Researcher: The target is AP endonuclease from Eubacteriales.

Target sequence: MIINGVELECDVLDVATLKTIQKESERVANIEKEIAPIQDEIEQIEAMCHIIFDFFNHIFGEGTAKKLFGDKVSLALCMDAFESFMKQKAEQEETFQKRAEKYSGNRSQRRKKA

Starting minibinder: VEELKRQYAEYVEEAKKGPSIRLVAAALALAATAFLAREGVFFNGGGMSEEEKRREEQELAELIPQIFALIRDLIRMIAEQRAAANNN

Backbone model:
Amino acid sequence: MIINGVELECDVLDVATLKTIQKESERVANIEKEIAPIQDEIEQIEAMCHIIFDFFNHIFGEGTAKKLFGDKVSLALCMDAFESFMKQKAEQEETFQKRAEKYSGNRSQRRKKA
Amino acid sequence: VEELKRQYAEYVEEAKKGPSIRLVAAALALAATAFLAREGVFFNGGGMSEEEKRREEQELAELIPQIFALIRDLIRMIAEQRAAANNN
């Protein structure tokens, strides 16, 4: 997949990768709790950006956030990258599902658990 | 999905009162929750009919871009407020 002009290799159907994506996405889903004690707006932005940096580094490997964002701590860039990831993962899942349906015989619907 | 759509509408209304980083965080949390819900339907939708599964996947896929559009608007509004504060 290509995020923010960077080509990233990810097996979006690998079990270990899927578990990491779920864990990191759950952290983002609870981001309000992570920034709740922070009063300073700049510190809030930094905390949110670092959560997104961790998201990409943990999924794609250390150094990924550096490739995506350089030395910038930009909420806008982080949101664009996160949305791009969600969109491209959904597209890969749709492609996989279409391929599986094409090559599966009868009872493919009962075996679509992945 | 209907609860997520309700929360989205609530955050749109809150944005009219003024942007904040906490509201961006709320919207981001909602986007991540919607993503997790879609992933759950895709991988664990065994208790759902195929029609119900496709409907929920489609509704979540349409909601996520709307949430990020709100996030972009909020970030733009915050940036404009900071620029205005610097222009004496």
């Amino acid at each position: 997949m290509i995020i923010n002009g960077v080509e990233l290799e990810c097996d979006v159907l690998d079990v270990a990768t899927l578990k990491t994506i779920q864990k990191e996405s759950e952290r983002v889903a609870n981001i309000e709790k992570e920034i709740a004690p922070i009063q300073d707006e700049i510190e809030q932005i930094e905390a949110m950006c670092h959560i997104i940096f961790d998201f990409f580094n943990h999924i794609f490997g250390e150094g990924t956030a550096k490739k995506l964002f350089g030395d910038k701590v930009s909420l806008a860039l982080c949101m664009d990258a996160f949305e791009s990831f969600m969109k491209q993962k959904a597209e890969q899942e749709e492609t996989f599902q279409k391929r599986a349906e094409k090559y599966s015989g009868n009872r493919s619907q009962r075996r679509k658990k992945a | 999905v209907e609860e997520l759509k309700r929360q989205y509408a609530e955050y749109v209304e809150e944005a009219k009162k003024g942007p904040s980083i906490r509201l961006v965080a709320a919207a981001l949390a909602l986007a991540a929750t919607a993503f997790l819900a879609r992933e759950g339907v895709f991988f664990n939708g065994g208790g759902m009919s195929e029609e119900e599964k496709r409907r929920e996947e489609q509704e979540l896929a349409e909601l996520i871009p709307q949430i990020f559009a709100l996030i972009r608007d909020l970030i733009r509004m915050i940036a404009e407020q900071r620029a205005a504060a610097n222009n004496n």

Modeller: All structures and binding effects here are model predictions, not experimental findings.

Researcher: Is the binder mutant with A26L, A29L, R38E and I78V predicted to bind more strongly than the starting design?

Modeller: No, more weakly, so the start remains the current lead. The leucines touch target Glu32 and Ala29, as the alanines did, but binder Arg22 trades its hydrogen bonds to the target backbone for a salt bridge with target Glu32. R38E removes a salt bridge to target Glu93, while position 78 stays marginal. Crowding or charge reversal could be responsible.

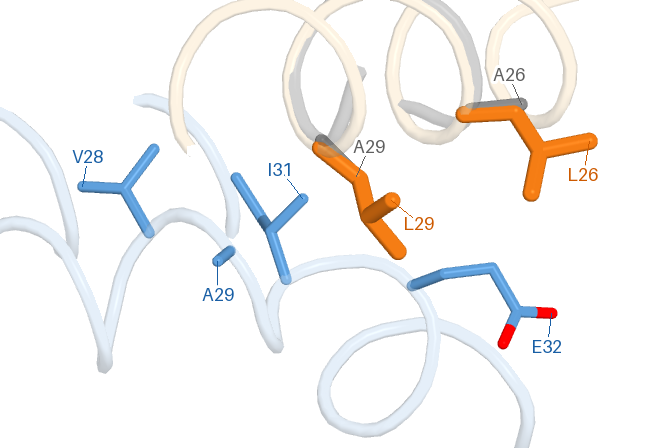
A29L and A26L beside target Ala29 and Glu32, with old side chains gray, new ones orange and target residues blue. Dashes in these pictures mark polar contacts in a single prediction; the description keeps to bonds found in a majority of the models.

Researcher: Do Y8L, F43Y, A61E and I75M disrupt association with the target?

Modeller: No, predicted association is essentially unaffected, and the lead stays. The added hydroxyl lets binder Tyr43 hydrogen-bond to the target's Val12 backbone, Lys89 and Glu93. Binder Glu61 reaches target Ala90, Met75 adds target Met79, and position 8 stays off the interface. More contacts need not mean a better design.

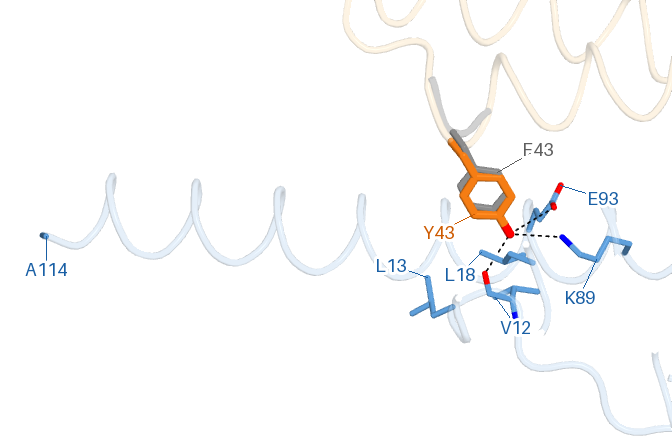
F43Y with target Val12, Leu18, Lys89 and Glu93.

Researcher: Do Y11K, F43Y and E57Q undermine what the current lead does well?

Modeller: No, the mutant is predicted to keep pace, though it is not adopted. Binder Tyr43 again bonds to target Val12 and Lys89, and Gln57 gains a hydrogen bond to target Gln97. Position 11 makes no lasting contact, and binder Ala32 loses target Phe82.

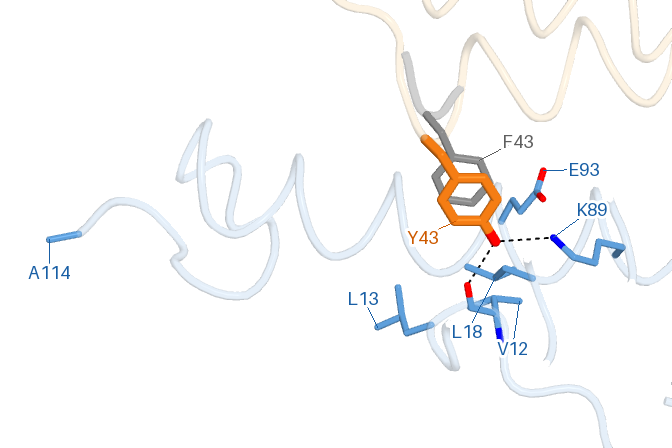
F43Y among target Val12, Leu13, Leu18 and Lys89.

Researcher: Is the G40D, Q58R and P65A mutant expected to be a stronger binder?

Modeller: Yes, stronger in the predictions, and it becomes the current lead. The contacts do not explain why: none of the new residues steadily touches the target, and binder Pro65 only grazed target Glu83. Replacing a proline in the binder's third helix may stabilize it, but the three mutations cannot be separated.

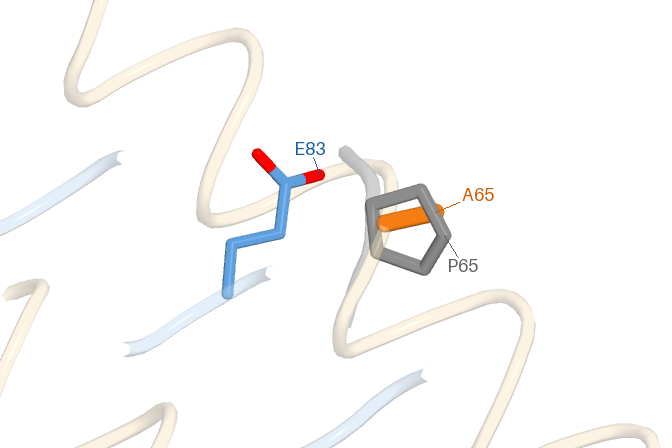
P65A near target Glu83.

Researcher: On that new lead, do Y8F, R38Y and F43Y disrupt association?

Modeller: No, modelled association is about the same, so none is kept. Binder Tyr38 still rests against target Ala90 but lacks arginine's salt bridges to target Glu93 and Glu94. Binder Tyr43 forms its hydrogen bonds, and Phe8 stays clear of the target. Either the bridges are dispensable or the other changes compensate.

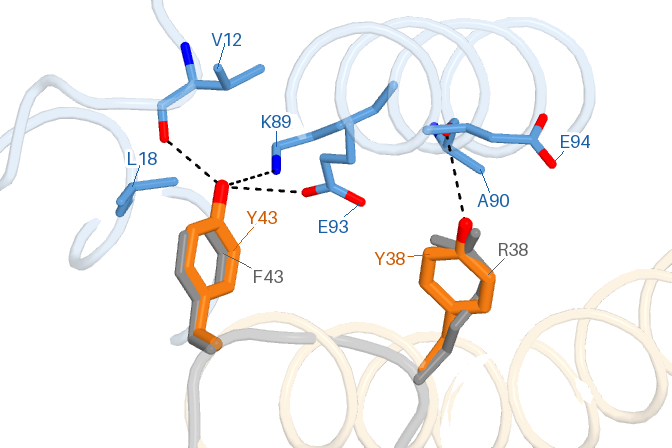
F43Y and R38Y with target Val12, Lys89, Glu93 and Glu94.

Researcher: Do R38Y, F43Y and E57Q undermine the current lead?

Modeller: No, predicted binding holds level, and the lead is unchanged. The same salt bridges go, while hydrogen bonds to target Val12, Lys89 and Gln97 appear. Binder Phe35 also loses some packing, so gains and losses may cancel.

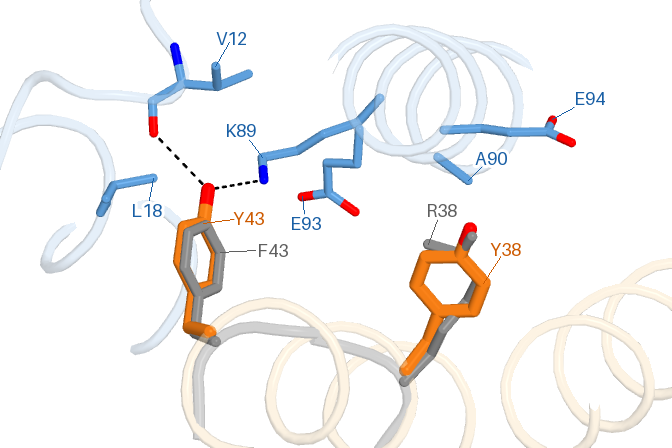
F43Y and R38Y beside target Leu18, Lys89, Ala90 and Glu93.

Researcher: Do I21L, A25Y and A29T make a stronger predicted binder?

Modeller: No, an equivalent one in the model, and it is set aside. The larger binder Tyr25 adds target Glu32 and Ala36 to its packing, Leu21 loses target Gln44, and Thr29 keeps target Ala29. Binder Arg22 loses its backbone bonds to target Ile35 and Ala36, perhaps because the new ring competes for that space.

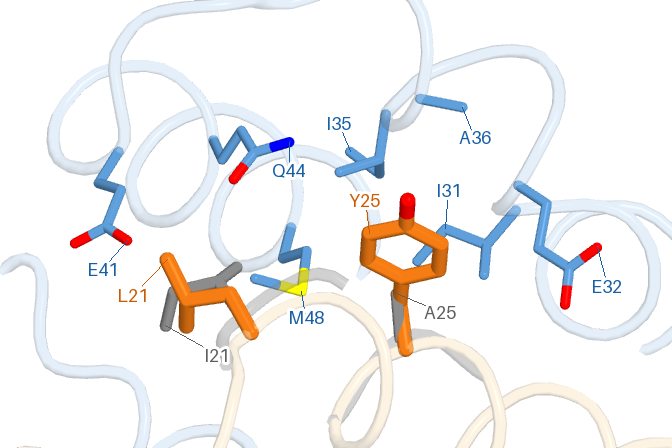
A25Y and I21L with target Glu32, Ile35, Ala36 and Gln44.

Researcher: Do A29V, A32I, F42K and F68W disrupt association?

Modeller: Yes, predicted association suffers, and they are dropped. Binder Ile32 gains target Phe82, Trp68 exchanges target Met86 for Met79, and Val29 keeps its partner. Binder Lys42 loses the ring's packing against target Glu93 without forming a salt bridge, and Phe35 loses target Ile21 and Ser25. Extra bulk may shift how the binder sits.

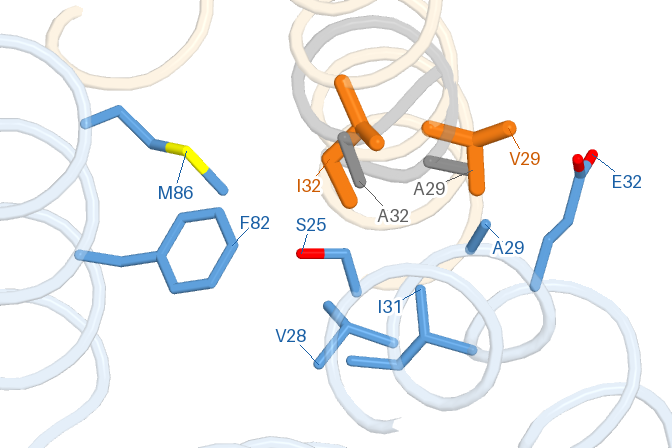
A32I and A29V facing target Val28, Ala29 and Phe82.

Researcher: Do Y11K, D40E, F43Y and M77R undermine what already works?

Modeller: No, this mutant is computed to keep pace without replacing the lead. Of these binder positions only 43 engages the target, keeping Leu18 and adding the familiar bonds to Val12 and Lys89. That suggests the hydroxyl offers little by itself.

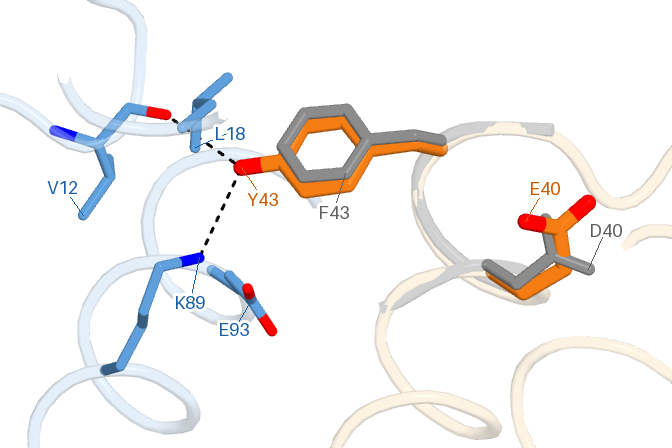
F43Y and D40E with target Val12, Leu18 and Lys89.

Researcher: Is the F42Y, R54W and I75P mutant predicted to bind more strongly?

Modeller: No, far more weakly in the model, so it is discarded. Binder Tyr42 keeps the phenylalanine's contacts, but Trp54 loses the salt bridge to target Glu101, and Pro75 loses target Leu75 and Ala76. Proline lacks the backbone hydrogen needed for helical bonding, so distortion of the third helix is a plausible cause, though it is not isolated.

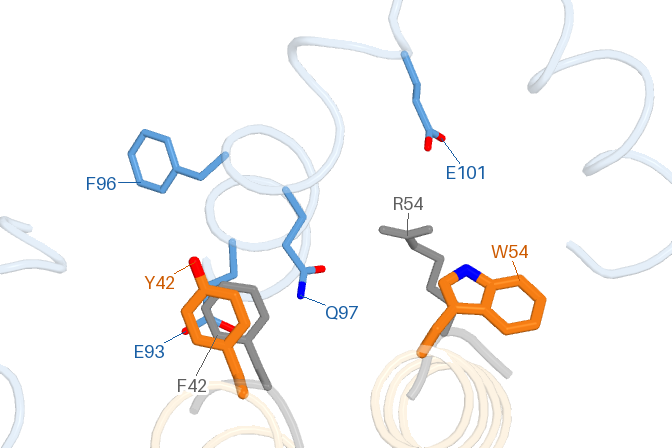
F42Y and R54W with target Glu93, Gln97 and Glu101.

Researcher: Do L28W, T33L, F43V and R72A disrupt the binder's association?

Modeller: Yes, it is predicted to be disrupted, and the lead stands. Binder Trp28 reaches further hydrophobic residues, including target Met48 and Ile52, but leaves target Val28 and Phe82. Binder Leu33 settles against target Ala29. Meanwhile, the short Val43 loses target Leu18, and Ala72 touches target Met79 in place of a salt bridge to Glu83. The added packing apparently cannot offset the losses.

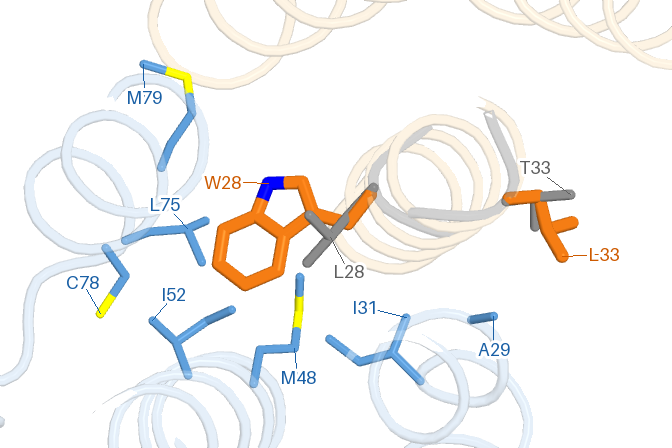
L28W and T33L among target Ala29, Met48, Ile52 and Met79.

Researcher: Do A9R, F43Y, E56R and E57Q undermine the current lead?

Modeller: No, they are predicted to build on it, and this mutant becomes the current lead. Binder Tyr43 bonds to the target's Val12 backbone and Lys89, and Gln57 turns a glancing contact with target Gln97 into a hydrogen bond. That pair also appears in mutants that merely tie, so the contacts are an incomplete explanation. Binder Arg9 and Arg56 have no stable partners, although their positive charge may suit this acidic target.

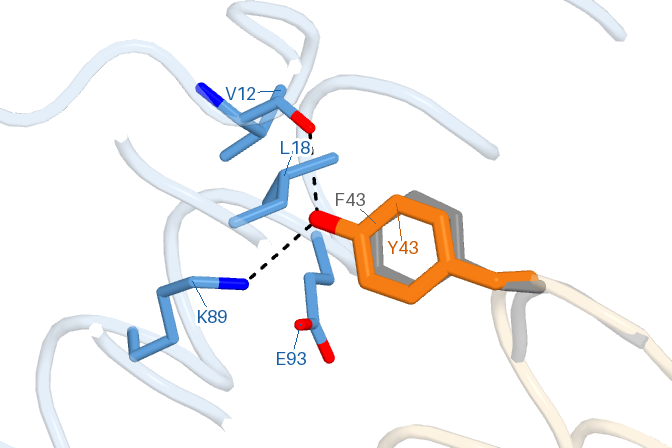
F43Y beside target Val12, Leu18, Lys89 and Glu93.

Researcher: Do L28A, L36I and F42H give stronger predicted binding than this new lead?

Modeller: No, the prediction is weaker, and they are not kept. Binder Ala28 retains target Met79 but loses Val28 and Phe82. Binder Ile36 loses target Gln22, and His42 loses target Phe96 and Gln97. Reduced packing at all three sites probably contributes.

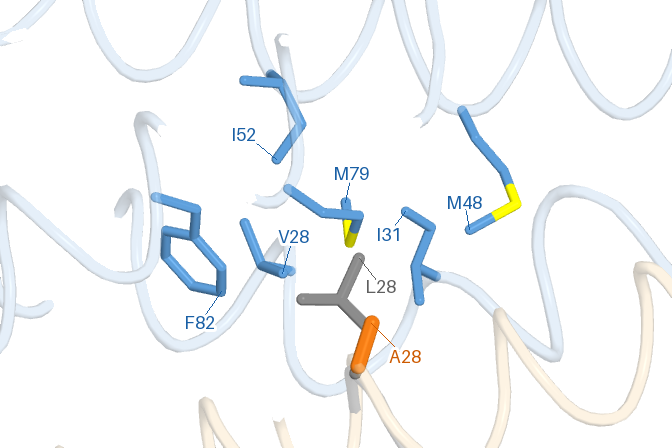
L28A with target Val28, Met79 and Phe82.

Researcher: Do L28F, R38E and R54L disrupt association?

Modeller: Yes, modelled association is impaired, so the lead stays. Binder Phe28 swaps target Val28 for Ile31. Binder Glu38 replaces salt bridges with a negative charge near target Glu93, and Leu54 gives up target Glu101 for packing against Gln97. Poorer charge matching along this acidic helix is a likely factor.

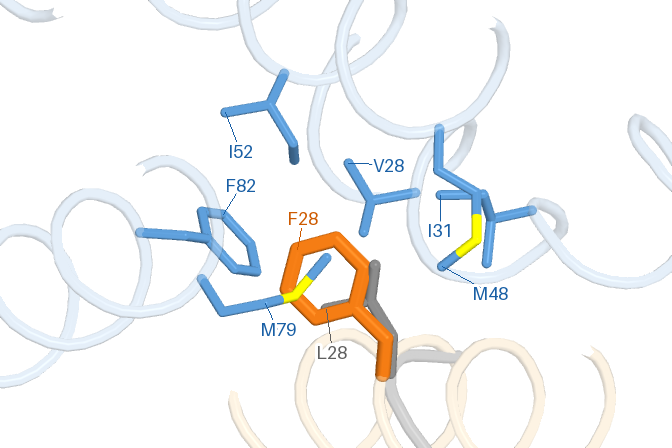
L28F among target Val28, Ile31, Met79 and Phe82.

Researcher: Do I21E, A29L and F35A undermine what the lead does well?

Modeller: Yes, severely according to the prediction, and they are rejected. The mutant cannot be placed reliably, so its contacts are unknown. In the lead, binder Phe35 spans target Ile21, Ser25, Phe85, Met86 and Lys89, which alanine could hardly do. I21E would also put an acid near target Glu41, and A29L adds bulk. Any of these might matter.

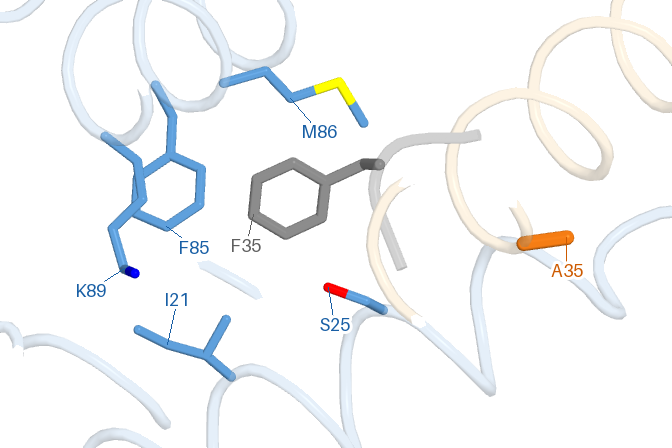
F35A laid onto the earlier design's pose, with target Ile21, Ser25, Phe85, Met86 and Lys89.

Researcher: Is the R38L, F42L and Q81E mutant expected to bind more strongly?

Modeller: No, it is expected to be weaker, and it is dropped. Binder Leu38 loses target Ala90 and the salt bridges, while Leu42 keeps only target Glu93. Position 81 stays off the interface. Leucine seems a poor replacement for the charge, the broad ring, or both.

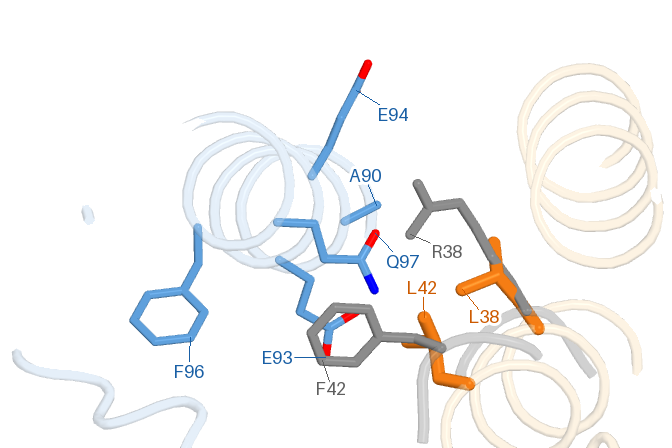
F42L and R38L with target Glu93, Glu94, Phe96 and Gln97.

Researcher: Do L36T, F42H, Y43L and Q57L disrupt association?

Modeller: Yes, the model predicts disruption, and the lead holds. Binder Thr36 only brushes target Ser25, and His42 again loses target Phe96 and Gln97. The leucine side chains at 43 and 57 cannot hydrogen-bond and disengage from the target. The cost may be spread across these sites.

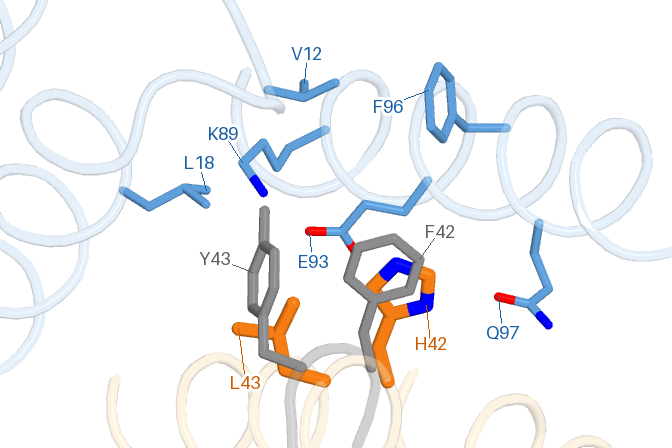
F42H and Y43L with target Val12, Leu18, Lys89 and Phe96.

Researcher: Do F35M, R54N and F68M undermine the current lead?

Modeller: Yes, they undermine predicted binding and are not retained. Binder Met35 touches only target Phe82 and Met86, losing the ring's reach to target Ile21 and Ser25. Binder Asn54 trades the bridge with target Glu101 for a hydrogen bond to Gln97, and Met68 exchanges target Phe82 for Met79. Flexible methionines may fill these sites less well than flat rings.

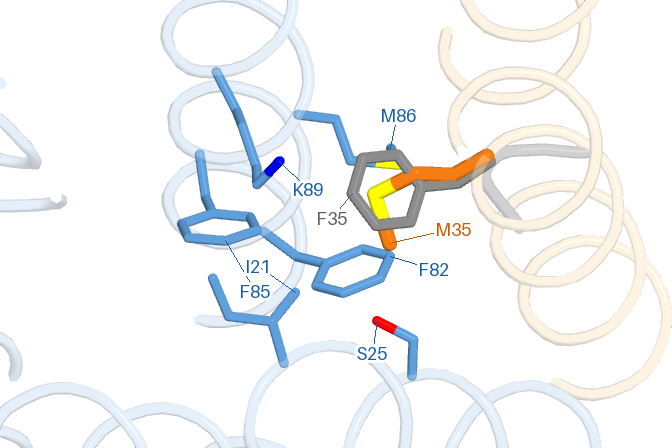
F35M among target Ile21, Ser25, Phe82 and Met86.

Researcher: Which design is best overall?

Modeller: The current lead, carrying A9R, G40D, F43Y, E56R, E57Q, Q58R and P65A. It is predicted to bind better than the start, with a confidently modelled interface.

Final sequence: VEELKRQYREYVEEAKKGPSIRLVAAALALAATAFLAREDVFYNGGGMSEEEKRRRQRELAELIAQIFALIRDLIRMIAEQRAAANNN

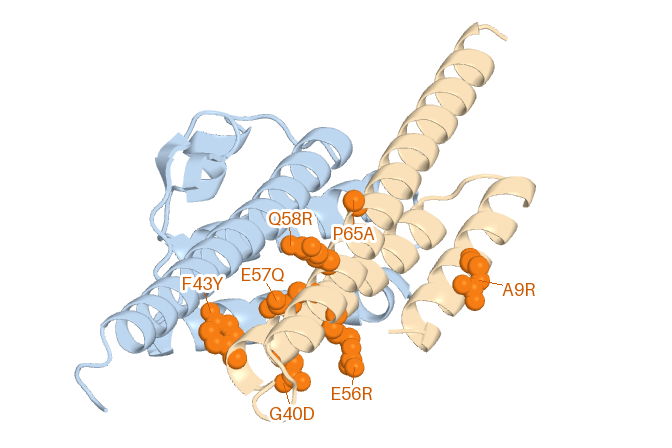
The final complex, with the target pale blue, the binder pale orange and side chains that differ from the start as orange spheres.

Researcher: What does this target want from a binder?

Modeller: The predictions favor a hydrophobic face on the binder's second and third helices, though grouped mutations make each preference an inference. On the binder, that means leucine at 28 and 36, phenylalanine at 35, 42 and 68, nonpolar side chains at 21, 71 and 75, and small residues at 26, 29 and 32.

Around that face, they favor binder arginines at 38, 54, 72 and 82 opposite target glutamates, although tyrosine at 38 is tolerated alongside F43Y. Binder Arg22 and Tyr43 hydrogen-bond to the target backbone, and Gln57 to target Gln97. The predictions argue against proline in the third helix, acids at binder positions 21 and 38, resizing Leu28, and removing the aromatic rings that lie against the target.